# A minibinder along a β-sheet edge of superoxide dismutase

The binder covers an exposed β-strand edge and neighboring loops on a Cu-Zn superoxide dismutase from Rhizobiaceae. Its first strand pairs with that edge, while its second and third strands lie across the adjoining aromatic and proline side chains.

Target sequence: MMRTMIAIACAAGMAGAASAQQSSQTATAEFVGKDGTDIGRATLTAGGKGVLIEMEISGLPKDTWVAFHAHEMGRCDPKDGFESAGKHFAGEDENAEHGFLASNGPHAGDMPNQYVGADGTLRAQVFNSFVSLDDRATALRGRALVIHVHSDDNRSQPSGDAGDRLACAVVK

Starting binder, 63 residues: QSERYRKLFEKLAEPIEENGLEVIQSQILENEDHVIFQFAALKGGKIDLFKFILKGGKLEFFR

Modelled complex:
């Protein structure tokens, strides 16, 4: 499973980066920070099962781990601290609890913590097998990606004790 | 571009899967002086997290 998904995602990512007709196979998300300025971007590529998210985001707290989640609403209003993005995206199981370590989780939009380097830049490739770009209950398109100020403890409800939202991007 | 990290990533995932765990999420985090590989893997309804850090040509495992 993992080798097949990784190989498919890597090949699709490499091929999809070159194609404009890949709108159903790819999506983009432009991150805004708390002051509303553009601070980064993600490119999302559909795999055979799952989505590859490639991102680079600057202006984040240096040398620390931060939480990364998909949220239900595709709105990123910095004036309300990105509350406009709504709650964490649960996916098909609306009753799922937050976190990889919860007995009844995770949400489809739960993803491992990200590391911000010494220059304040997060640079990552993330593959999530629980989501799709456009398959109804698991679709990421039209939703938001959010970076939080603290790391996710992978268990606390409802959001892993991740704290305030630092950056938000609508998946288009 | 990331062929080296892809091959190492696959080698790190292989023993996880051979021990009966299904990798459900994975990531590569690239930093100035190190690279982090992270896996979320499922077995029997329980998810384990695996982290490997490559720095200075040395690979270190964290639970």
């Amino acid at each position: 499973m993992m080798r097949t998904m990784i190989a498919i995602a890597c090949a699709a990512g490499m091929a999809g980066a070159a194609s404009a007709q890949q709108s159903s196979q790819t999506a983009t998300a432009e991150f805004v920070g708390k002051d509303g300025t553009d601070i980064g971007r993600a490119t999302l590529t559909a795999g055979g099962k799952g989505v590859l998210i490639e991102m680079e985001i600057s202006g984040l707290p240096k040398d620390t781990w931060v939480a990364f989640h998909a949220h239900e609403m595709g709105r990123c209003d910095p004036k309300d601290g990105f509350e406009s993005a709504g709650k964490h995206f649960a996916g098909e199981d609306e009753n799922a609890e937050h976190g990889f370590l919860a007995s009844n989780g995770p949400h489809a939009g739960d993803m491992p913590n990200q590391y911000v380097g010494a220059d304040g830049t997060l640079r990552a490739q993330v593959f999530n097998s629980f989501v799709s770009l456009d398959d109804r209950a698991t679709a990421l398109r039209g939703r938001a990606l959010v970076i939080h100020v603290h790391s996710d403890d992978n268990r606390s409800q409802p959001s892993g004790d991740a704290g305030d939202r630092l950056a938000c991007a609508v998946v288009k | 571009q990331s062929e080296r990290y892809r091959k190492l990533f696959e080698k790190l995932a292989e023993p996880i899967e051979e021990n009966g765990l299904e990798v459900i999420q994975s990531q590569i985090l690239e930093n100035e002086d190190h690279v982090i590989f992270q896996f979320a893997a499922l077995k029997g309804g329980k998810i384990d997290l695996f982290k490997f850090i490559l720095k200075g040509g040395k690979l270190e495992f964290f639970r």

The structures and the changes in binding described here all come from computation, not measurement. Every substitution is in the binder, and each mutant is compared with the parent sequence, the best design up to that point. A mutant is carried forward only if it is predicted to improve on it.

## The paired strand and its surroundings

The predicted binding outlook for D33K is strongly negative. D33 sits in the loop after the first strand with no steady target contact, yet with lysine there the binder cannot be placed reliably. Reversing the charge might disturb the turn or the local electrostatics, but the contacts offer no explanation.

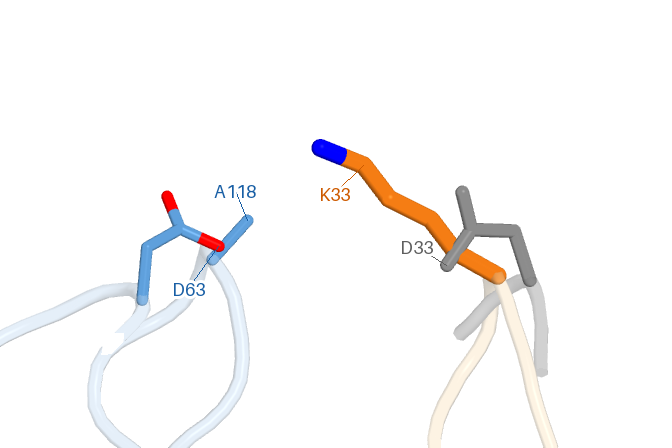
D33K near target D63 and A118, with the old side chain gray, the new one orange and target residues blue. Throughout, dashed lines are the polar contacts of just the one model drawn; the text counts only contacts that most of the models share.

With L29I, computed affinity increases. On the first strand, leucine touches target W65, Q114, Y115 and A124. Isoleucine keeps only Q114 and Y115, while binder N31 gains a hydrogen bond to the backbone of target G117. The benefit may lie in shape and in isoleucine's preference for β-strands. This mutant becomes the parent sequence.

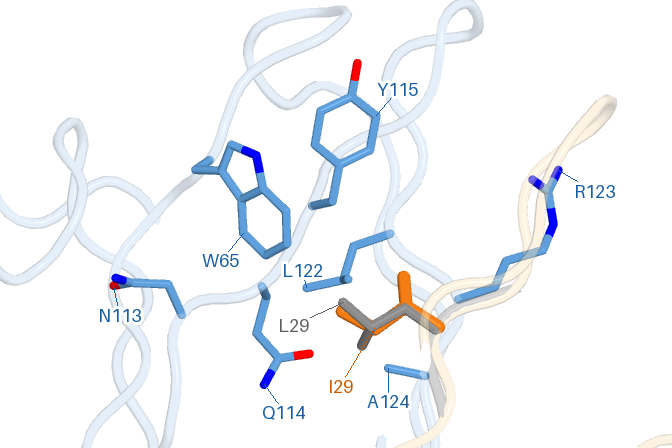
L29I among target W65, Q114, Y115 and A124.

Modelling Q1M suggests essentially unchanged binding. The binder's N-terminal glutamine has no steady partner, and methionine reaches target Q125. A contact made from a presumably mobile chain end seems to be worth little.

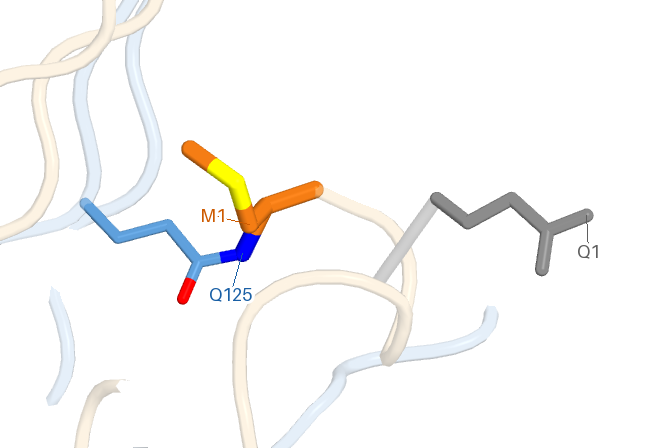
Q1M beside target Q125, with the old binder laid onto the new pose.

Between the parent sequence and I36L, the predicted better binder is the parent. Either side chain on the second strand lies against target W65 and Y115, but with leucine, binder K51 loses touch with W65. Moving the branch point probably alters the fit around the tryptophan.

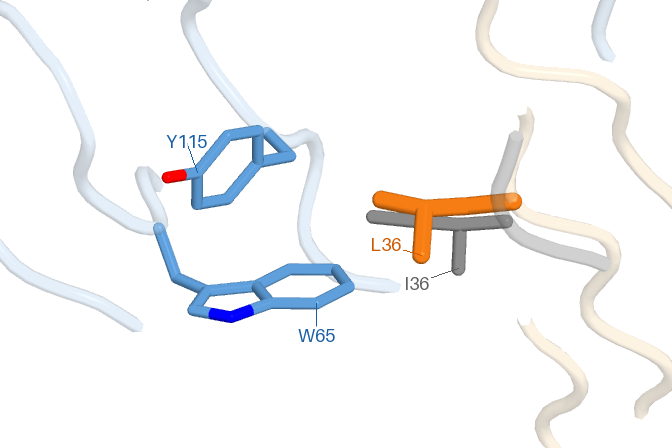
I36L against target W65 and Y115.

For I24L, the computed outlook is favorable. At this end of the paired strand, both residues hydrogen-bond through their backbone to target S129 and rest against target F130. With leucine, binder Q25 also reaches F130, suggesting a snugger fit around that ring. The substitution is kept, even though isoleucine is favored at 29 and 36: the choice between isomers depends on the site.

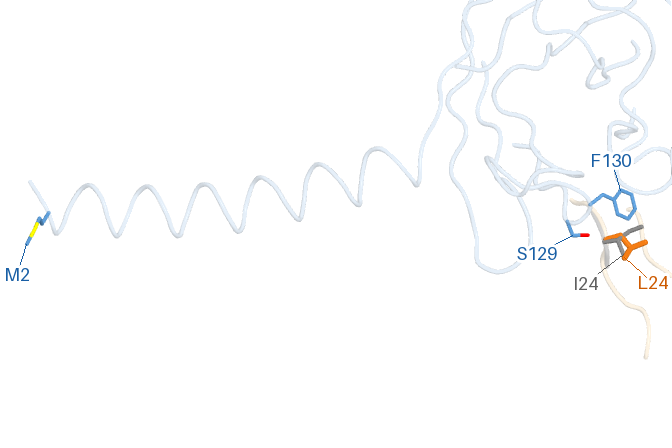
I24L beside target M2, S129 and F130.

Predicted affinity falls sharply with I28N. Asparagine preserves the backbone pairing and side-chain contact with target Q125 and even adds a hydrogen bond to it, while binder Q25 loses target P112. The new bond probably cannot repay the loss of a hydrophobic, strand-favoring residue in the middle of the paired edge.

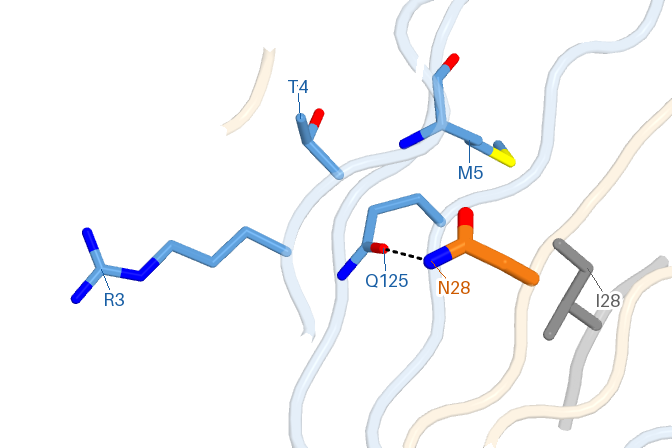
I28N with target Q125, R3, T4 and M5.

## The patch around target Q114 and Y115

Calculations on I29M point to poorer binding. Methionine keeps target Q114 and Y115 and reaches W65 and A124, as the original leucine did. Binder Q27 loses its hydrogen bond to Q114, and binder L49 shifts from target F100 to P112. The longer, flexible side chain appears to gain its reach by unsettling its neighbors.

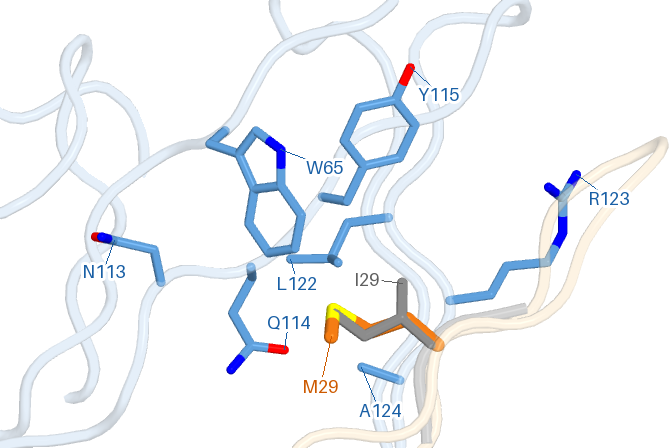
I29M among target W65, Q114, Y115 and A124.

The parent sequence is also expected to bind better than I29V. Valine retains target Y115 but no longer reaches Q114. β-branching alone is therefore not enough, and isoleucine seems to combine that shape with the length this patch needs.

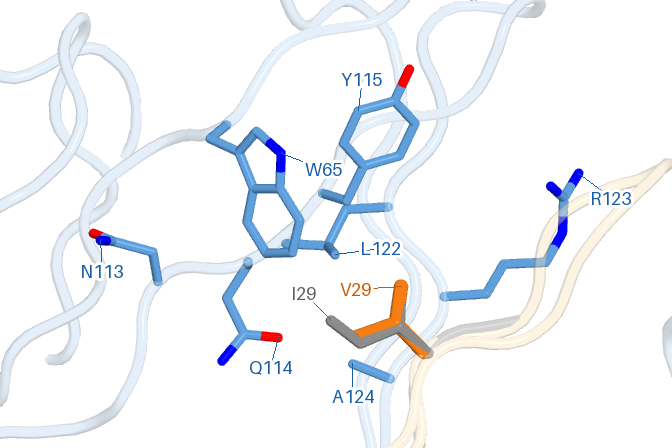
I29V with target Q114, Y115 and their neighbors.

## The sheet face over target F100, P112 and W65

The modelled outlook for S26A with I47E is very poor. In the parent sequence, S26 pairs through its backbone with target F127, and I47, on the third strand, covers target F100 and P106. The double mutant has no dependable bound arrangement. A carboxylate against that nonpolar surface is a plausible cause, but neither substitution is tested alone.

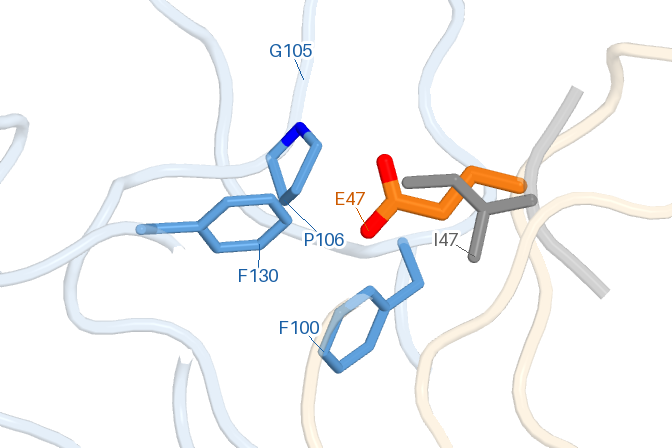
I47E near target F100, P106 and F130, with the mutant laid onto the earlier design's pose.

Combining Q38T and K51R raises predicted affinity. On the second strand, threonine keeps glutamine's contact with target P112 but gives up its hydrogen bond to the target N113 backbone. On the third, arginine replaces lysine against target W65. Binder Q25 and N31 lose their hold on target P112 and Y115, respectively. Threonine suits a strand and a guanidinium group can stack on tryptophan, so either could be responsible. Both enter the parent sequence.

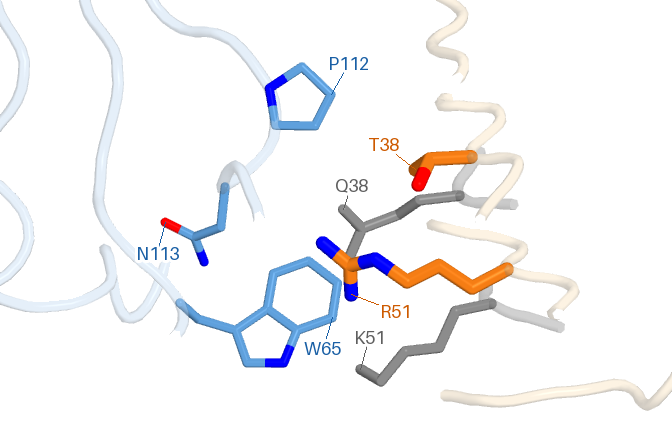
Q38T and K51R with target W65, P112 and N113.

For H34K, the model suggests much the same binding. This loop histidine only grazes target Y115, whereas lysine lies against it. Binder Q27 and N31 also pick up target P112 and G117. These added contacts apparently contribute little, perhaps because the loop is at the rim of the interface.

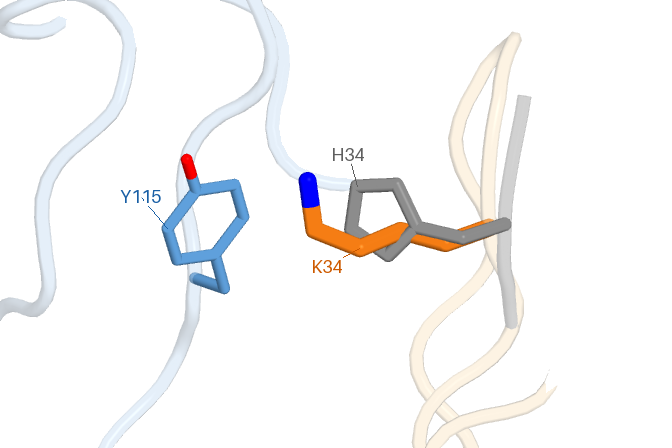
H34K beside target Y115.

Neither the parent sequence nor Q27A with A40V is predicted to be the better binder. Alanine at 27, on the first strand, keeps target V126 but forfeits hydrogen bonds to target Q114 and the N113 backbone. Valine at 40, on the second, keeps target F100 and adds P112. Either the bonds are worth little or the extra packing offsets their loss.

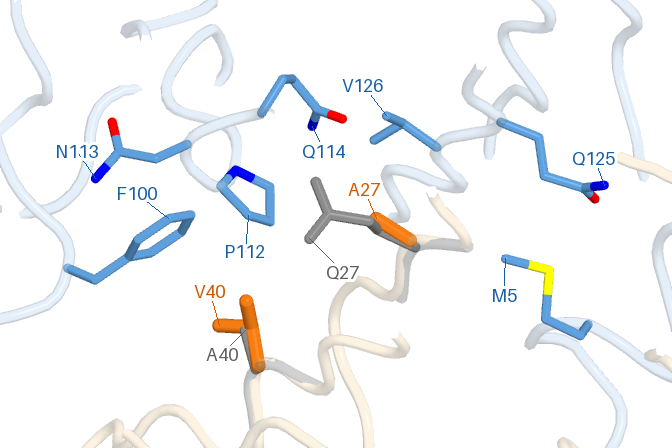
Q27A and A40V with target F100, P112, N113, Q114 and V126.

## The strand end and the rim

L24H has an unfavorable predicted outlook. Histidine keeps leucine's backbone bonds to target S129 and its contact with target F130, and adds a hydrogen bond to S129. As at position 28, an extra bond brings no gain, possibly because a flat, polar ring fits here less well than an aliphatic chain.

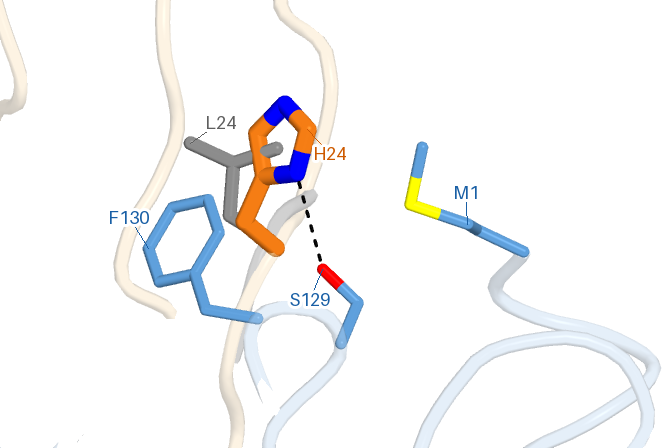
L24H beside target M1, S129 and F130.

With A40V alone, computed affinity is maintained. Valine touches target F100 just as alanine does, while binder Q27 and I28 gain contacts with target P112 and Q125. Since valine gives no advantage by itself, the earlier double mutant suggests that the Q27 hydrogen bonds are dispensable, at least with valine at 40.

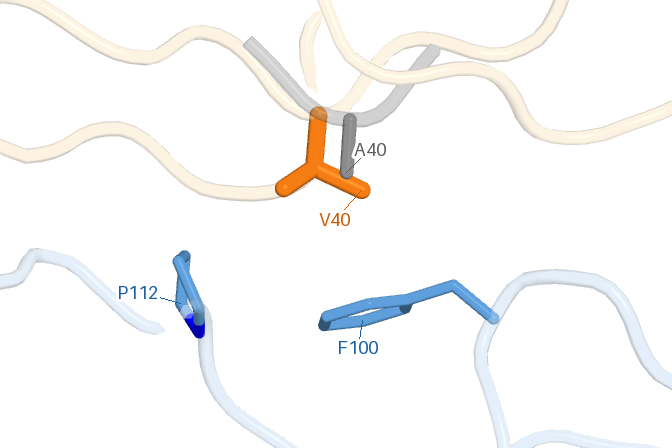
A40V next to target F100 and P112.

Modelling Q1M together with E14Q indicates little change in binding. Q1 now brushes target E54 and Q125, and methionine settles against target R123 and Q125. In the binder's helix, E14Q removes a salt bridge to target R3 and leaves no steady contact. The bridge may be weak, as exposed ones often are, or the methionine may compensate.

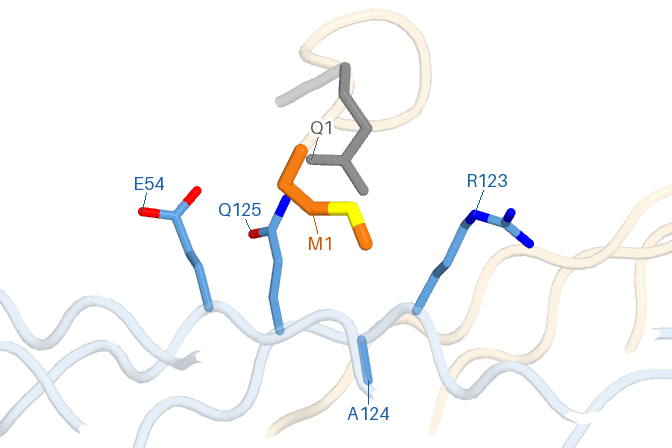
Q1M in the double mutant, with target E54, R123, A124 and Q125.

Q1M alone and this parent sequence are predicted to bind about equally. Methionine again turns a glancing contact with target Q125 into a steady one, and binder I28 also meets Q125. With no benefit from methionine itself, the E14 salt bridge probably contributes little.

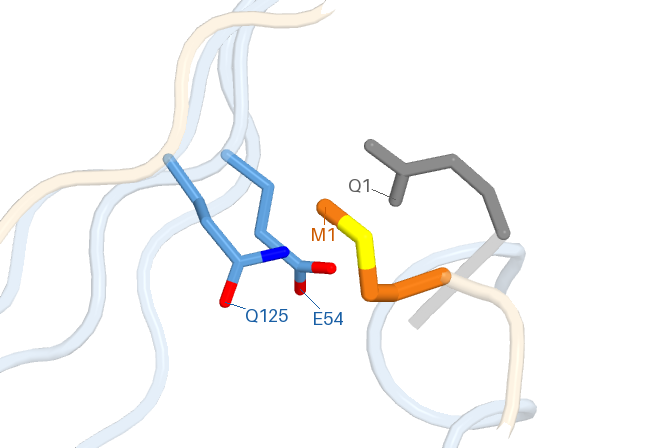
Q1M with target E54 and Q125.

The computed outlook for E10R is neutral. This helix position trades a contact with target R3 for one with target I8. Tolerance of a charge reversal suggests that the helix is only loosely engaged with the target's N-terminal segment.

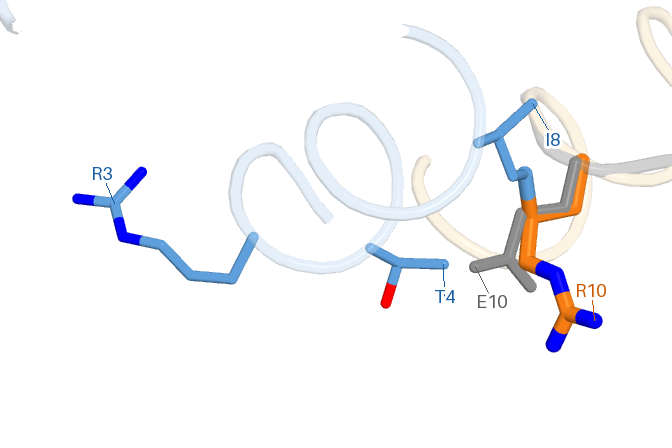
E10R near target R3, T4 and I8.

Expected affinity holds steady with K46L. The third-strand lysine has no steady partner, whereas leucine meets target L101. Binder I47 gains a backbone hydrogen bond with target F100 and a contact with F130, but binder A40 loses F100. The sheet seems to shift its grip without a net gain.

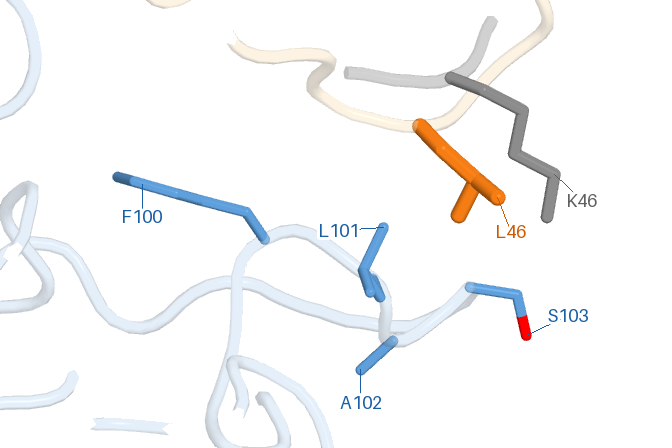
K46L beside target F100, L101, A102 and S103.

The calculation for L24Y suggests much poorer binding. Tyrosine keeps the backbone bonds to target S129 and still touches F130, but binder Q25 loses F130 and binder A40 loses target F100. The bulky ring probably pushes the neighboring sheet out of position, consistent with histidine also faring worse than leucine.

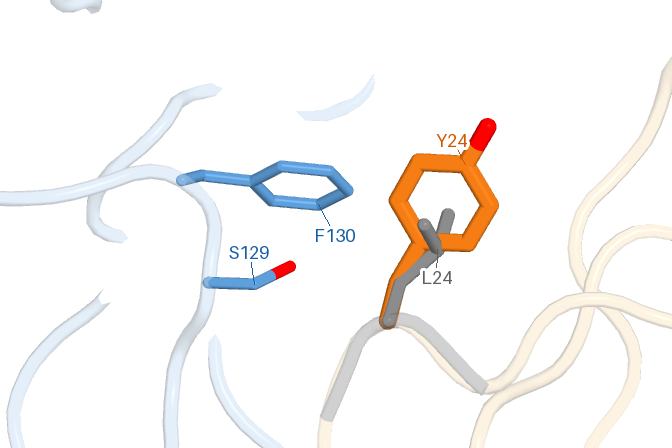
L24Y against target S129 and F130.

## The complex as a whole

The best design carries I24L, L29I, Q38T and K51R. It is predicted to bind far better than the starting binder, with a confidently modelled interface.

Final sequence: QSERYRKLFEKLAEPIEENGLEVLQSQIIENEDHVIFTFAALKGGKIDLFRFILKGGKLEFFR

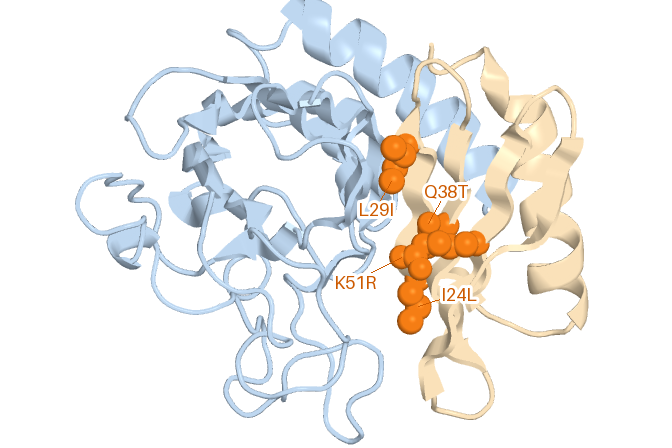
The final complex, with the target pale blue, the binder pale orange and the side chains that differ from the start as orange spheres.

The predictions favor an interface built on strand pairing, with binder residues 24, 26, 28 and 30 bonded to the backbone of target S129, F127, Q125 and R123. Along that strand, they favor leucine at 24 against target F130, isoleucine over asparagine at 28, and isoleucine at 29 against target Q114 and Y115.

Across the sheet, they favor isoleucine at 36 against target W65 and Y115, and the combination of T38 at target P112 with R51 at W65. Binder I47 and L49 give target F100 a nonpolar cover, and position 40 accepts alanine or valine. The substitutions tried at binder positions 1, 10, 14, 27, 34 and 46 make little predicted difference.

The predictions argue against rings at 24, longer or shorter side chains at 29, lysine at 33, and S26A combined with I47E. Against this target, they favor well-fitted aliphatic side chains on the paired strand over added hydrogen bonds or extra contacts at the rim.